Antibody variants against a Holliday junction resolvase

The target is a Holliday junction resolvase from Nitrososphaerota: MSYKRGRRLEYEVRDLFASRGWLVVRAAGSKPVDLVCIKGGQAVLVECKYNDRPSHEELEKLSEVSRVSGAKVLLAVRPKYGRLRILDPWTREEYALL

The starting antibody Fv, its heavy (HC) and light (LC) chains each numbered sequentially, is: VH: EVQLVQSGPELKKPGASVKVSCKASGYTYKFDYINWVRQAPGQGLEWMGWILIFNLALTYADDFKGRFVFSLDTSVSTAYLQISSLKAEDTAVYYCERHYYTSNWGQGTLVTVSS VL: DIQVTQSPSSLSASVGDRVTITCITSTDVLNYLNWYQQKPGKVPKLLISGASSLQPGVPSRFSGSGSGTDFTLTISSLQPEDVATYYCLQDWQAPWTFGQGTKVEIK

The two are predicted to dock like this:
């Protein structure tokens, strides 16, 4: 159940970014994150989470990904009863996808 | 076991400044929120903001933007809260809190501001 | 900012009673709702994280439920040592927001 919903979320997020002109790569085995999005020489790294909070281990991983890459790291969250949101992983402020 | 030890109580006059320390003993994780929480006498808990350890990013609640400054000295594993231009309404217990694998609270620092 | 409305503000119950405390958030916070206990003169202690995850060492009479906007802390059989003020905290979006607290007393 969770694998099917998680995979659908990744495709939904991919399609969202692609509709805004980003080139999107789905990472094999979700390493280092689920999606790498590229536009205009900038990279954005996206971790997808269906109706759950990232574990402490996941947040630690994202902090290391942020430090090593220097790229913007985002959390794509779909709640069970709500719409997809693209967020800063630590503040959960909404990221304006342009 | 991680423990947070805060500096002792402070008695100050209006207009003065205070610096509350919060020393972590034990391993500091690569990812933590170090939160500051205020509790005025007889009142509830009020989130003031945080510092993120891995990038030192600061976030303040609106009521604490200005006179309240968070900082971190990683060389001594100590977070600080500095309050300038103290007012009587700043009288409260100030807690630091690590929000990661567990929720670890300092013992609190009573700051009393009176004429 | 996300508002958190906690109810009741206080309650008085007998030992052995089932006690229910609620928190309602102004927006969906998923399961980003925590429950804290603060006994008189003590520092706050985390009881429940992620709406329903009981912390190590917390008695099993404590439970949490809910998701989205409606959350409940339940004490299945109130004990004398449970006299405290209970707070919920949403940690979904900054600024994080505590509920105003529920003071629990024994009759």

All structures and binding outcomes here are predicted from models of the complex, not measured.

1. Would you expect HC Y33S with HC Y100F to destabilise the complex? Yes, it is likely destabilised greatly. In the parent sequence, initially the starting antibody, HC Y33 packs against target W90 and hydrogen-bonds to its backbone, while HC Y100 meets target H56. The variant cannot be placed reliably. Losing the ring at HC 33 is a plausible cause, though neither substitution is isolated.

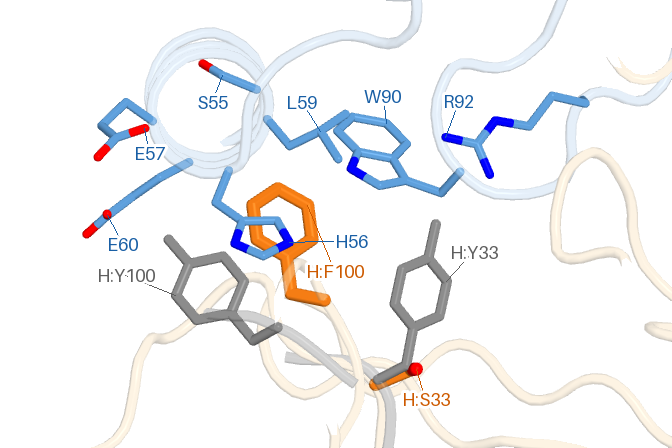
HC Y33S and Y100F overlaid on the parent's pose near target H56 and W90, with old side chains gray, new ones orange and target residues blue. The close-ups each come from a single predicted structure, whose polar contacts are dashed; only those that persist from model to model count as bonds in the text.

2. Would HC W50T with HC Y100N change how the antibody binds? No, predicted binding is essentially the same. HC T50 gives up the contact with target T91, and HC N100 only grazes target H56. New contacts, HC Y101 with target R53 and LC L30 with target N51, may compensate.

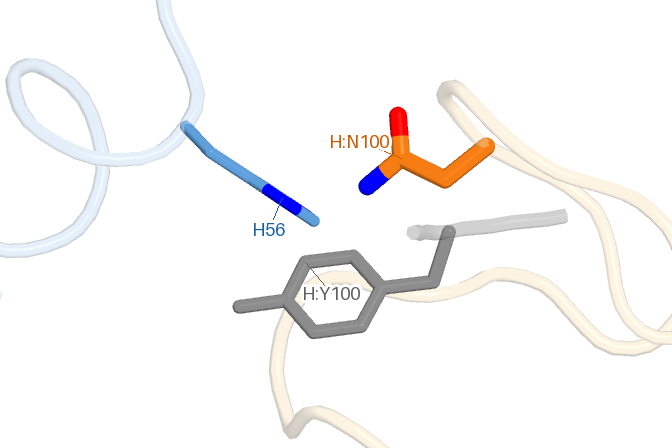
HC Y100N beside target H56, with the parent overlaid on the new pose.

3. Does HC Y33H raise, lower or preserve binding? It lowers predicted binding, and no dependable pose emerges. Histidine is aromatic but smaller and more polar than tyrosine, so it probably covers target W90 less well.

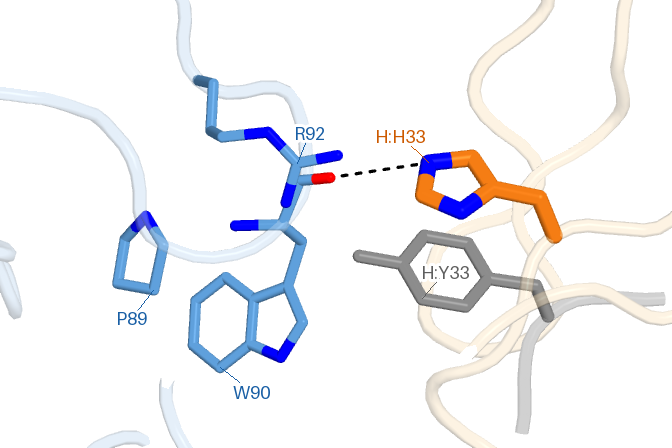
HC Y33H near target P89, W90 and R92.

4. Should LC D91W destabilise the complex? Yes, the model predicts a large loss of stability. LC D91 forms a salt bridge with target R53 and, through its backbone, a hydrogen bond to target R92. The variant's position is uncertain, but a bulky, neutral ring seems a poor replacement for an acid between two arginines.

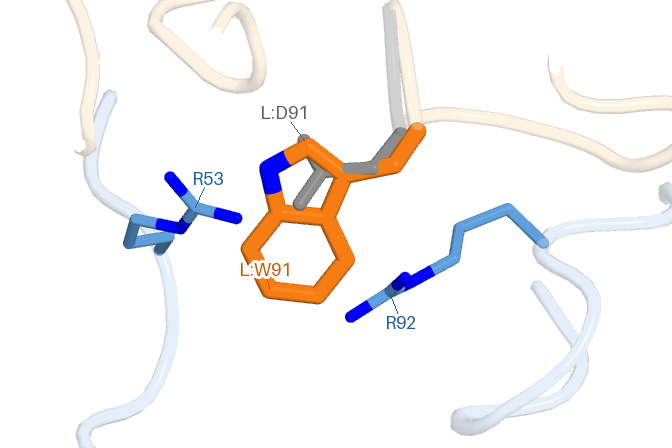
LC D91W overlaid on the parent's pose beside target R53 and R92.

5. Would LC L30F leave the antibody binding any differently? No, the prediction hardly moves. Leucine rests against target P79, whereas phenylalanine just brushes target V77. LC Y32 gains a hydrogen bond to the backbone of target P54, perhaps offsetting the loss of the salt bridge from LC D91 to target R53.

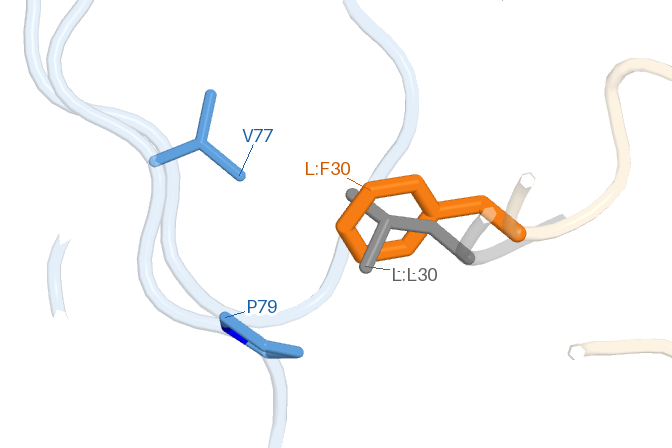
LC L30F near target V77 and P79.

6. Do HC F31H and HC L58T together raise, lower or preserve binding? They raise predicted binding, and this variant becomes the parent sequence. HC F31 lay against target L59, E60 and W90. In a shifted pose, histidine keeps the W90 contact and hydrogen-bonds to target S63, so a polar ring may suit this helix face. HC 58 makes no lasting contact either way, but an indirect contribution cannot be excluded.

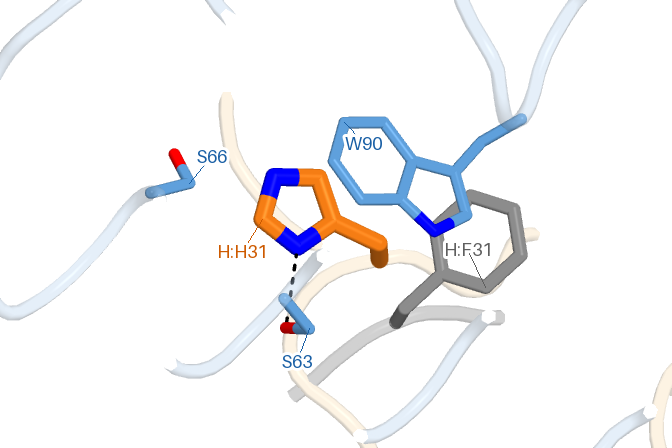
HC F31H near target S63, S66 and W90, with the parent overlaid on the new pose.

7. Would you expect LC L30I to destabilise the complex? No, it is likely stabilised, and the substitution joins the parent sequence. Isoleucine keeps leucine's contacts with target N51 and P79 and adds D52. Branching closer to the backbone appears to fit these loops better.

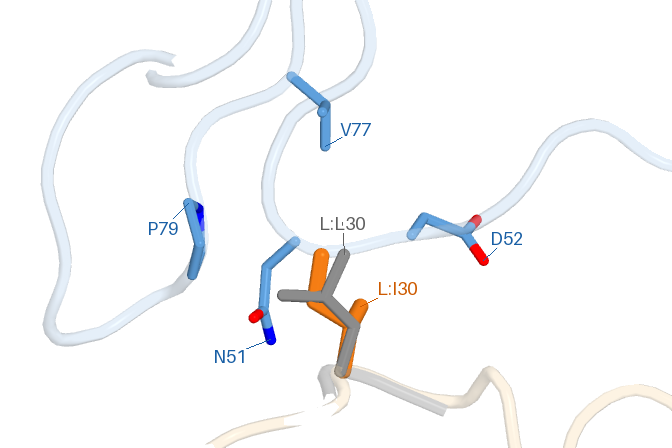
LC L30I near target N51, D52, V77 and P79.

8. Would HC Y100K with LC Y32N, D91S and Q93D alter binding? Yes, it is predicted to be much weaker. The antibody adopts a different pose. HC 100 moves from target L59 and E60 to E93, and LC 93 from target R85 and R92 to a salt bridge with K72. LC 32 and 91 abandon target R53 and R92 for A96 and a faint touch on Y95, respectively. Losing the hold on these arginines may explain the move, although four changes are confounded.

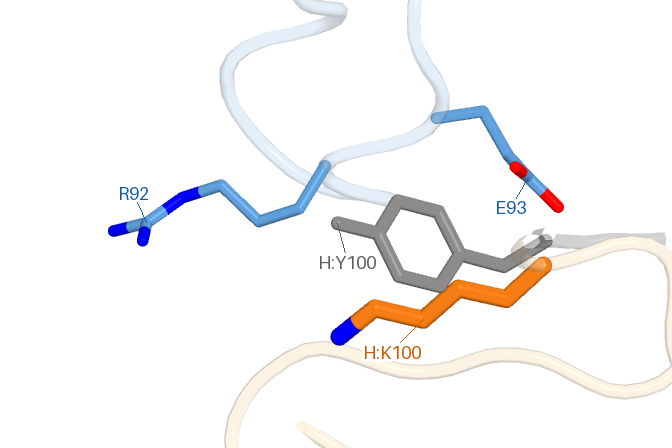
HC Y100K near target R92 and E93, with the parent overlaid on the new pose.

9. Do HC Y33F, Y100G and Y101V with LC S49I raise, lower or preserve binding? They raise it in the model, and all four enter the parent sequence. HC F33 trades a hydrogen bond for packing on target W90 and T91, suggesting that the ring matters more than the hydroxyl. HC G100 largely withdraws from target L59 and E60, and HC V101 takes over there, its backbone hydrogen-bonding to target H56. LC I49 only skims target R53, while HC H31 switches its hydrogen bond from target S63 to S66. No single substitution can be credited.

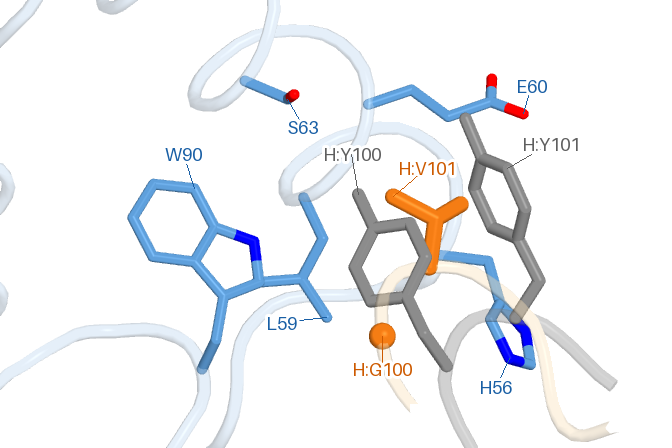
HC Y100G and Y101V near target H56, L59 and E60.

10. Are HC H31F and LC W92V likely to destabilise the complex? Yes, a severe loss is predicted. HC F31 returns to target L59 and E60 but cannot hydrogen-bond to S66. LC W92 spanned target V77, R85, L87 and R92, whereas valine scarcely reaches the two arginines. The pose shifts, and HC F33 leaves target W90 and T91. Shrinking the tryptophan looks costly, though either change could contribute.

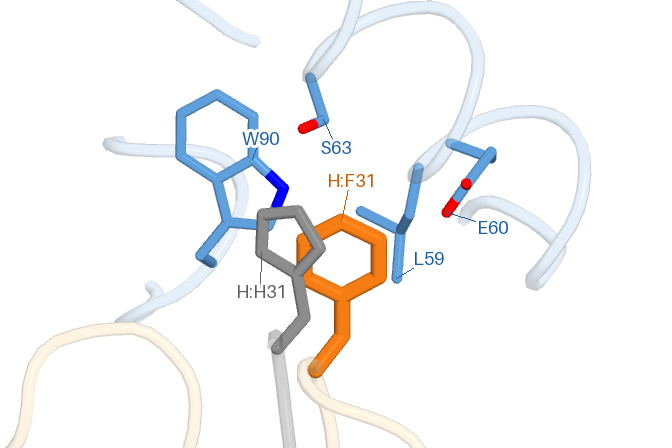
HC H31F near target L59, E60, S63 and W90, with the parent overlaid on the new pose.

11. Would HC V101N bind any differently from the parent sequence? No, essentially no differently in the model. The backbone hydrogen bond to target H56 survives, while packing on target L59 and E60 gives way to hydrogen bonds with S63 and W90. The exchange seems even, and valine stays.

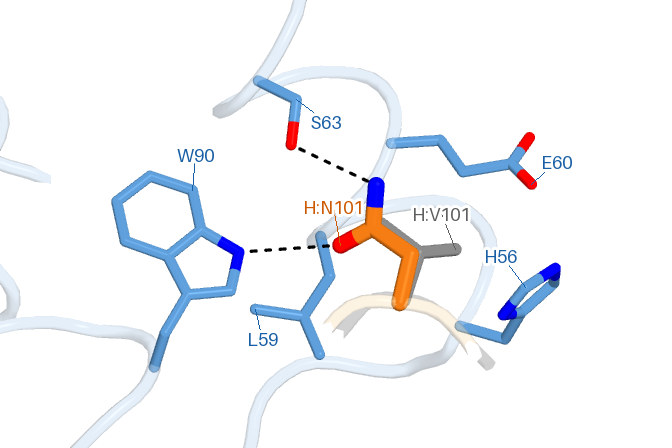
HC V101N near target H56, L59, E60, S63 and W90.

12. Do LC I30V, Y32L, G50R and D91K raise, lower or preserve binding? They sharply lower predicted binding, leaving no trustworthy pose. In the parent, LC I30 and Y32 cover target loop residues N51 to R53, LC G50 lies beside R53, and LC D91 pairs with both R53 and R92. Two new positive charges there probably repel the arginines, and the smaller side chains may also cost packing.

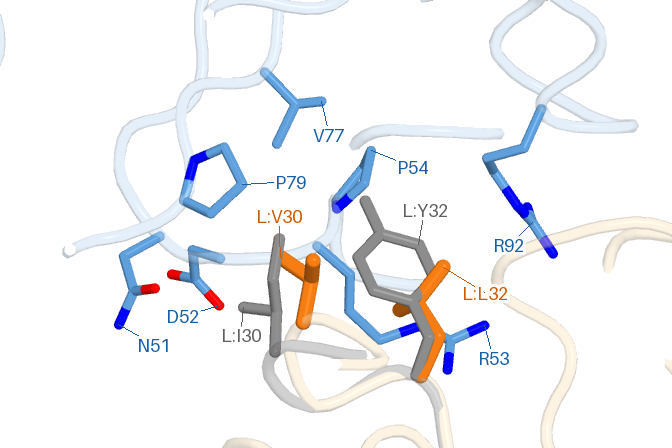
LC I30V and Y32L overlaid on the parent's pose near target D52, R53, P79 and R92.

13. Would you expect LC I49D with LC D91W to destabilise the complex? Yes, it is likely destabilised. Tryptophan packs against target R53 and R92 and keeps the backbone hydrogen bond, but both salt bridges go. Where isoleucine made little contact, LC D49 pairs with target R53 and hydrogen-bonds to H56. This acid may explain why the loss is milder than with LC D91W alone, but the parent sequence differs too.

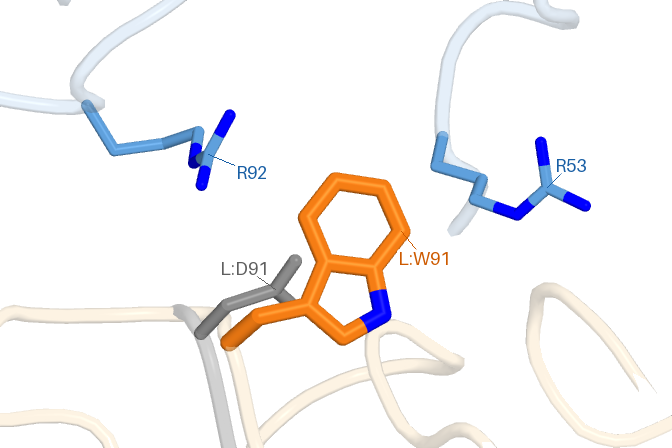
LC D91W beside target R53 and R92.

14. Would LC Y32Q with LC L33Q change binding? Yes, it is expected to be far weaker. LC Y32 packs on target D52, R53 and R92 and hydrogen-bonds to the D52 backbone. In a shifted pose, glutamine holds only R53. LC L33 hardly meets the target, but this position usually faces the antibody's core, so a polar replacement might also unsettle the loop.

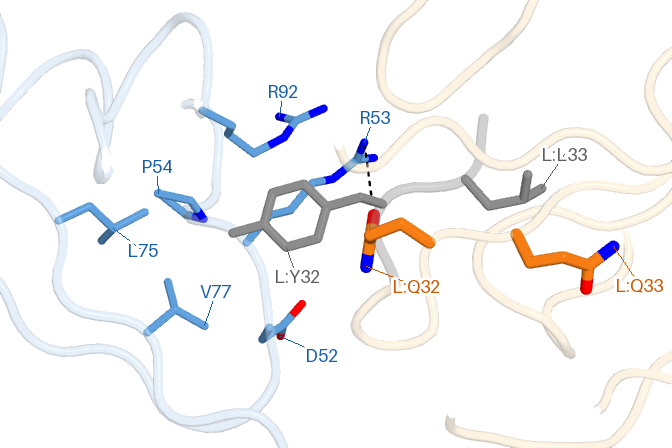
LC Y32Q and L33Q near target D52, R53 and R92.

15. Does LC I49T raise, lower or preserve binding? It preserves predicted binding. This framework position loses only a glancing contact with target R53, which apparently contributes little, and the parent sequence is unchanged.

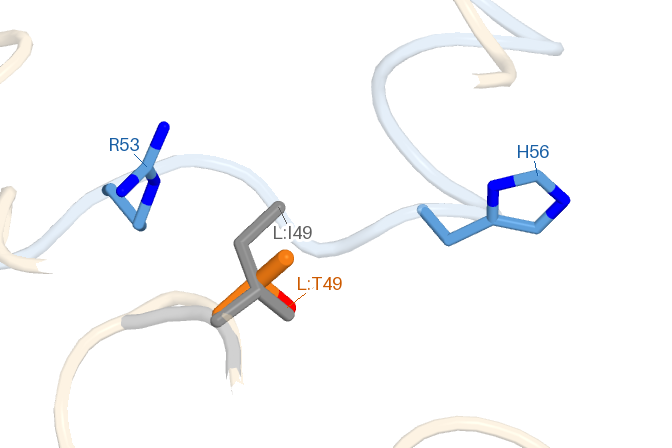
LC I49T near target R53 and H56.

16. Should LC G50I destabilise the complex? Yes, it is likely destabilised greatly. Isoleucine packs on target R53, which glycine merely bordered, while LC N31 loses its own packing there. That swap hardly explains so large a loss, though crowding or backbone strain might.

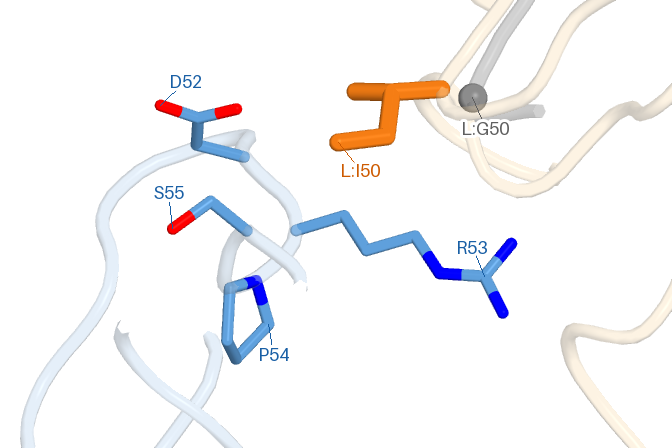
LC G50I near target D52, R53, P54 and S55.

The best design is variant 9, predicted to bind far better than the start. It carries HC F31H, Y33F, L58T, Y100G and Y101V, with LC L30I and S49I: VH: EVQLVQSGPELKKPGASVKVSCKASGYTYKHDFINWVRQAPGQGLEWMGWILIFNLATTYADDFKGRFVFSLDTSVSTAYLQISSLKAEDTAVYYCERHGVTSNWGQGTLVTVSS VL: DIQVTQSPSSLSASVGDRVTITCITSTDVINYLNWYQQKPGKVPKLLIIGASSLQPGVPSRFSGSGSGTDFTLTISSLQPEDVATYYCLQDWQAPWTFGQGTKVEIK

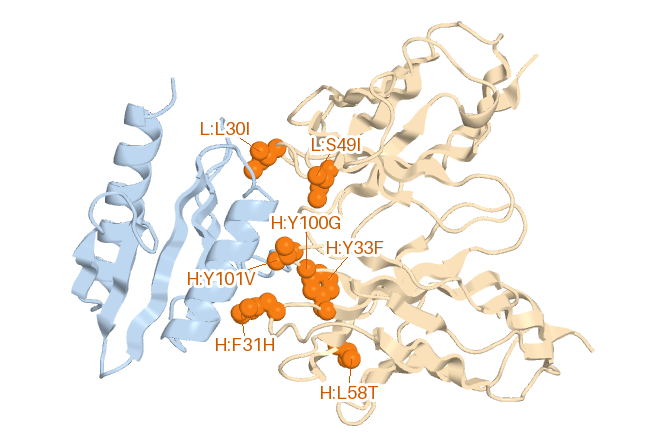
The final complex, with the target pale blue, the antibody pale orange and side chains that differ from the start as orange spheres.

What does this target want from a binder? Around target R53 and R92, the predictions favor an acid at LC 91, tyrosine at LC 32 and glycine at LC 50, with LC N31 and N34 adding hydrogen bonds to R53. Nearby, they favor isoleucine at LC 30 against the target's loops and a broad ring at LC 92 across target V77, R85 and L87.

Around target W90, they favor phenylalanine or tyrosine at HC 33 and a ring that can hydrogen-bond at HC 31. HC 101 accepts valine or asparagine, with its backbone holding target H56, while HC 100 and LC 49 appear tolerant. The predictions argue against positive charge near the arginines, bulk at LC 50 or 91, and smaller side chains at HC 33, LC 32 or LC 92, although several of these preferences rest on substitutions tested only in combination.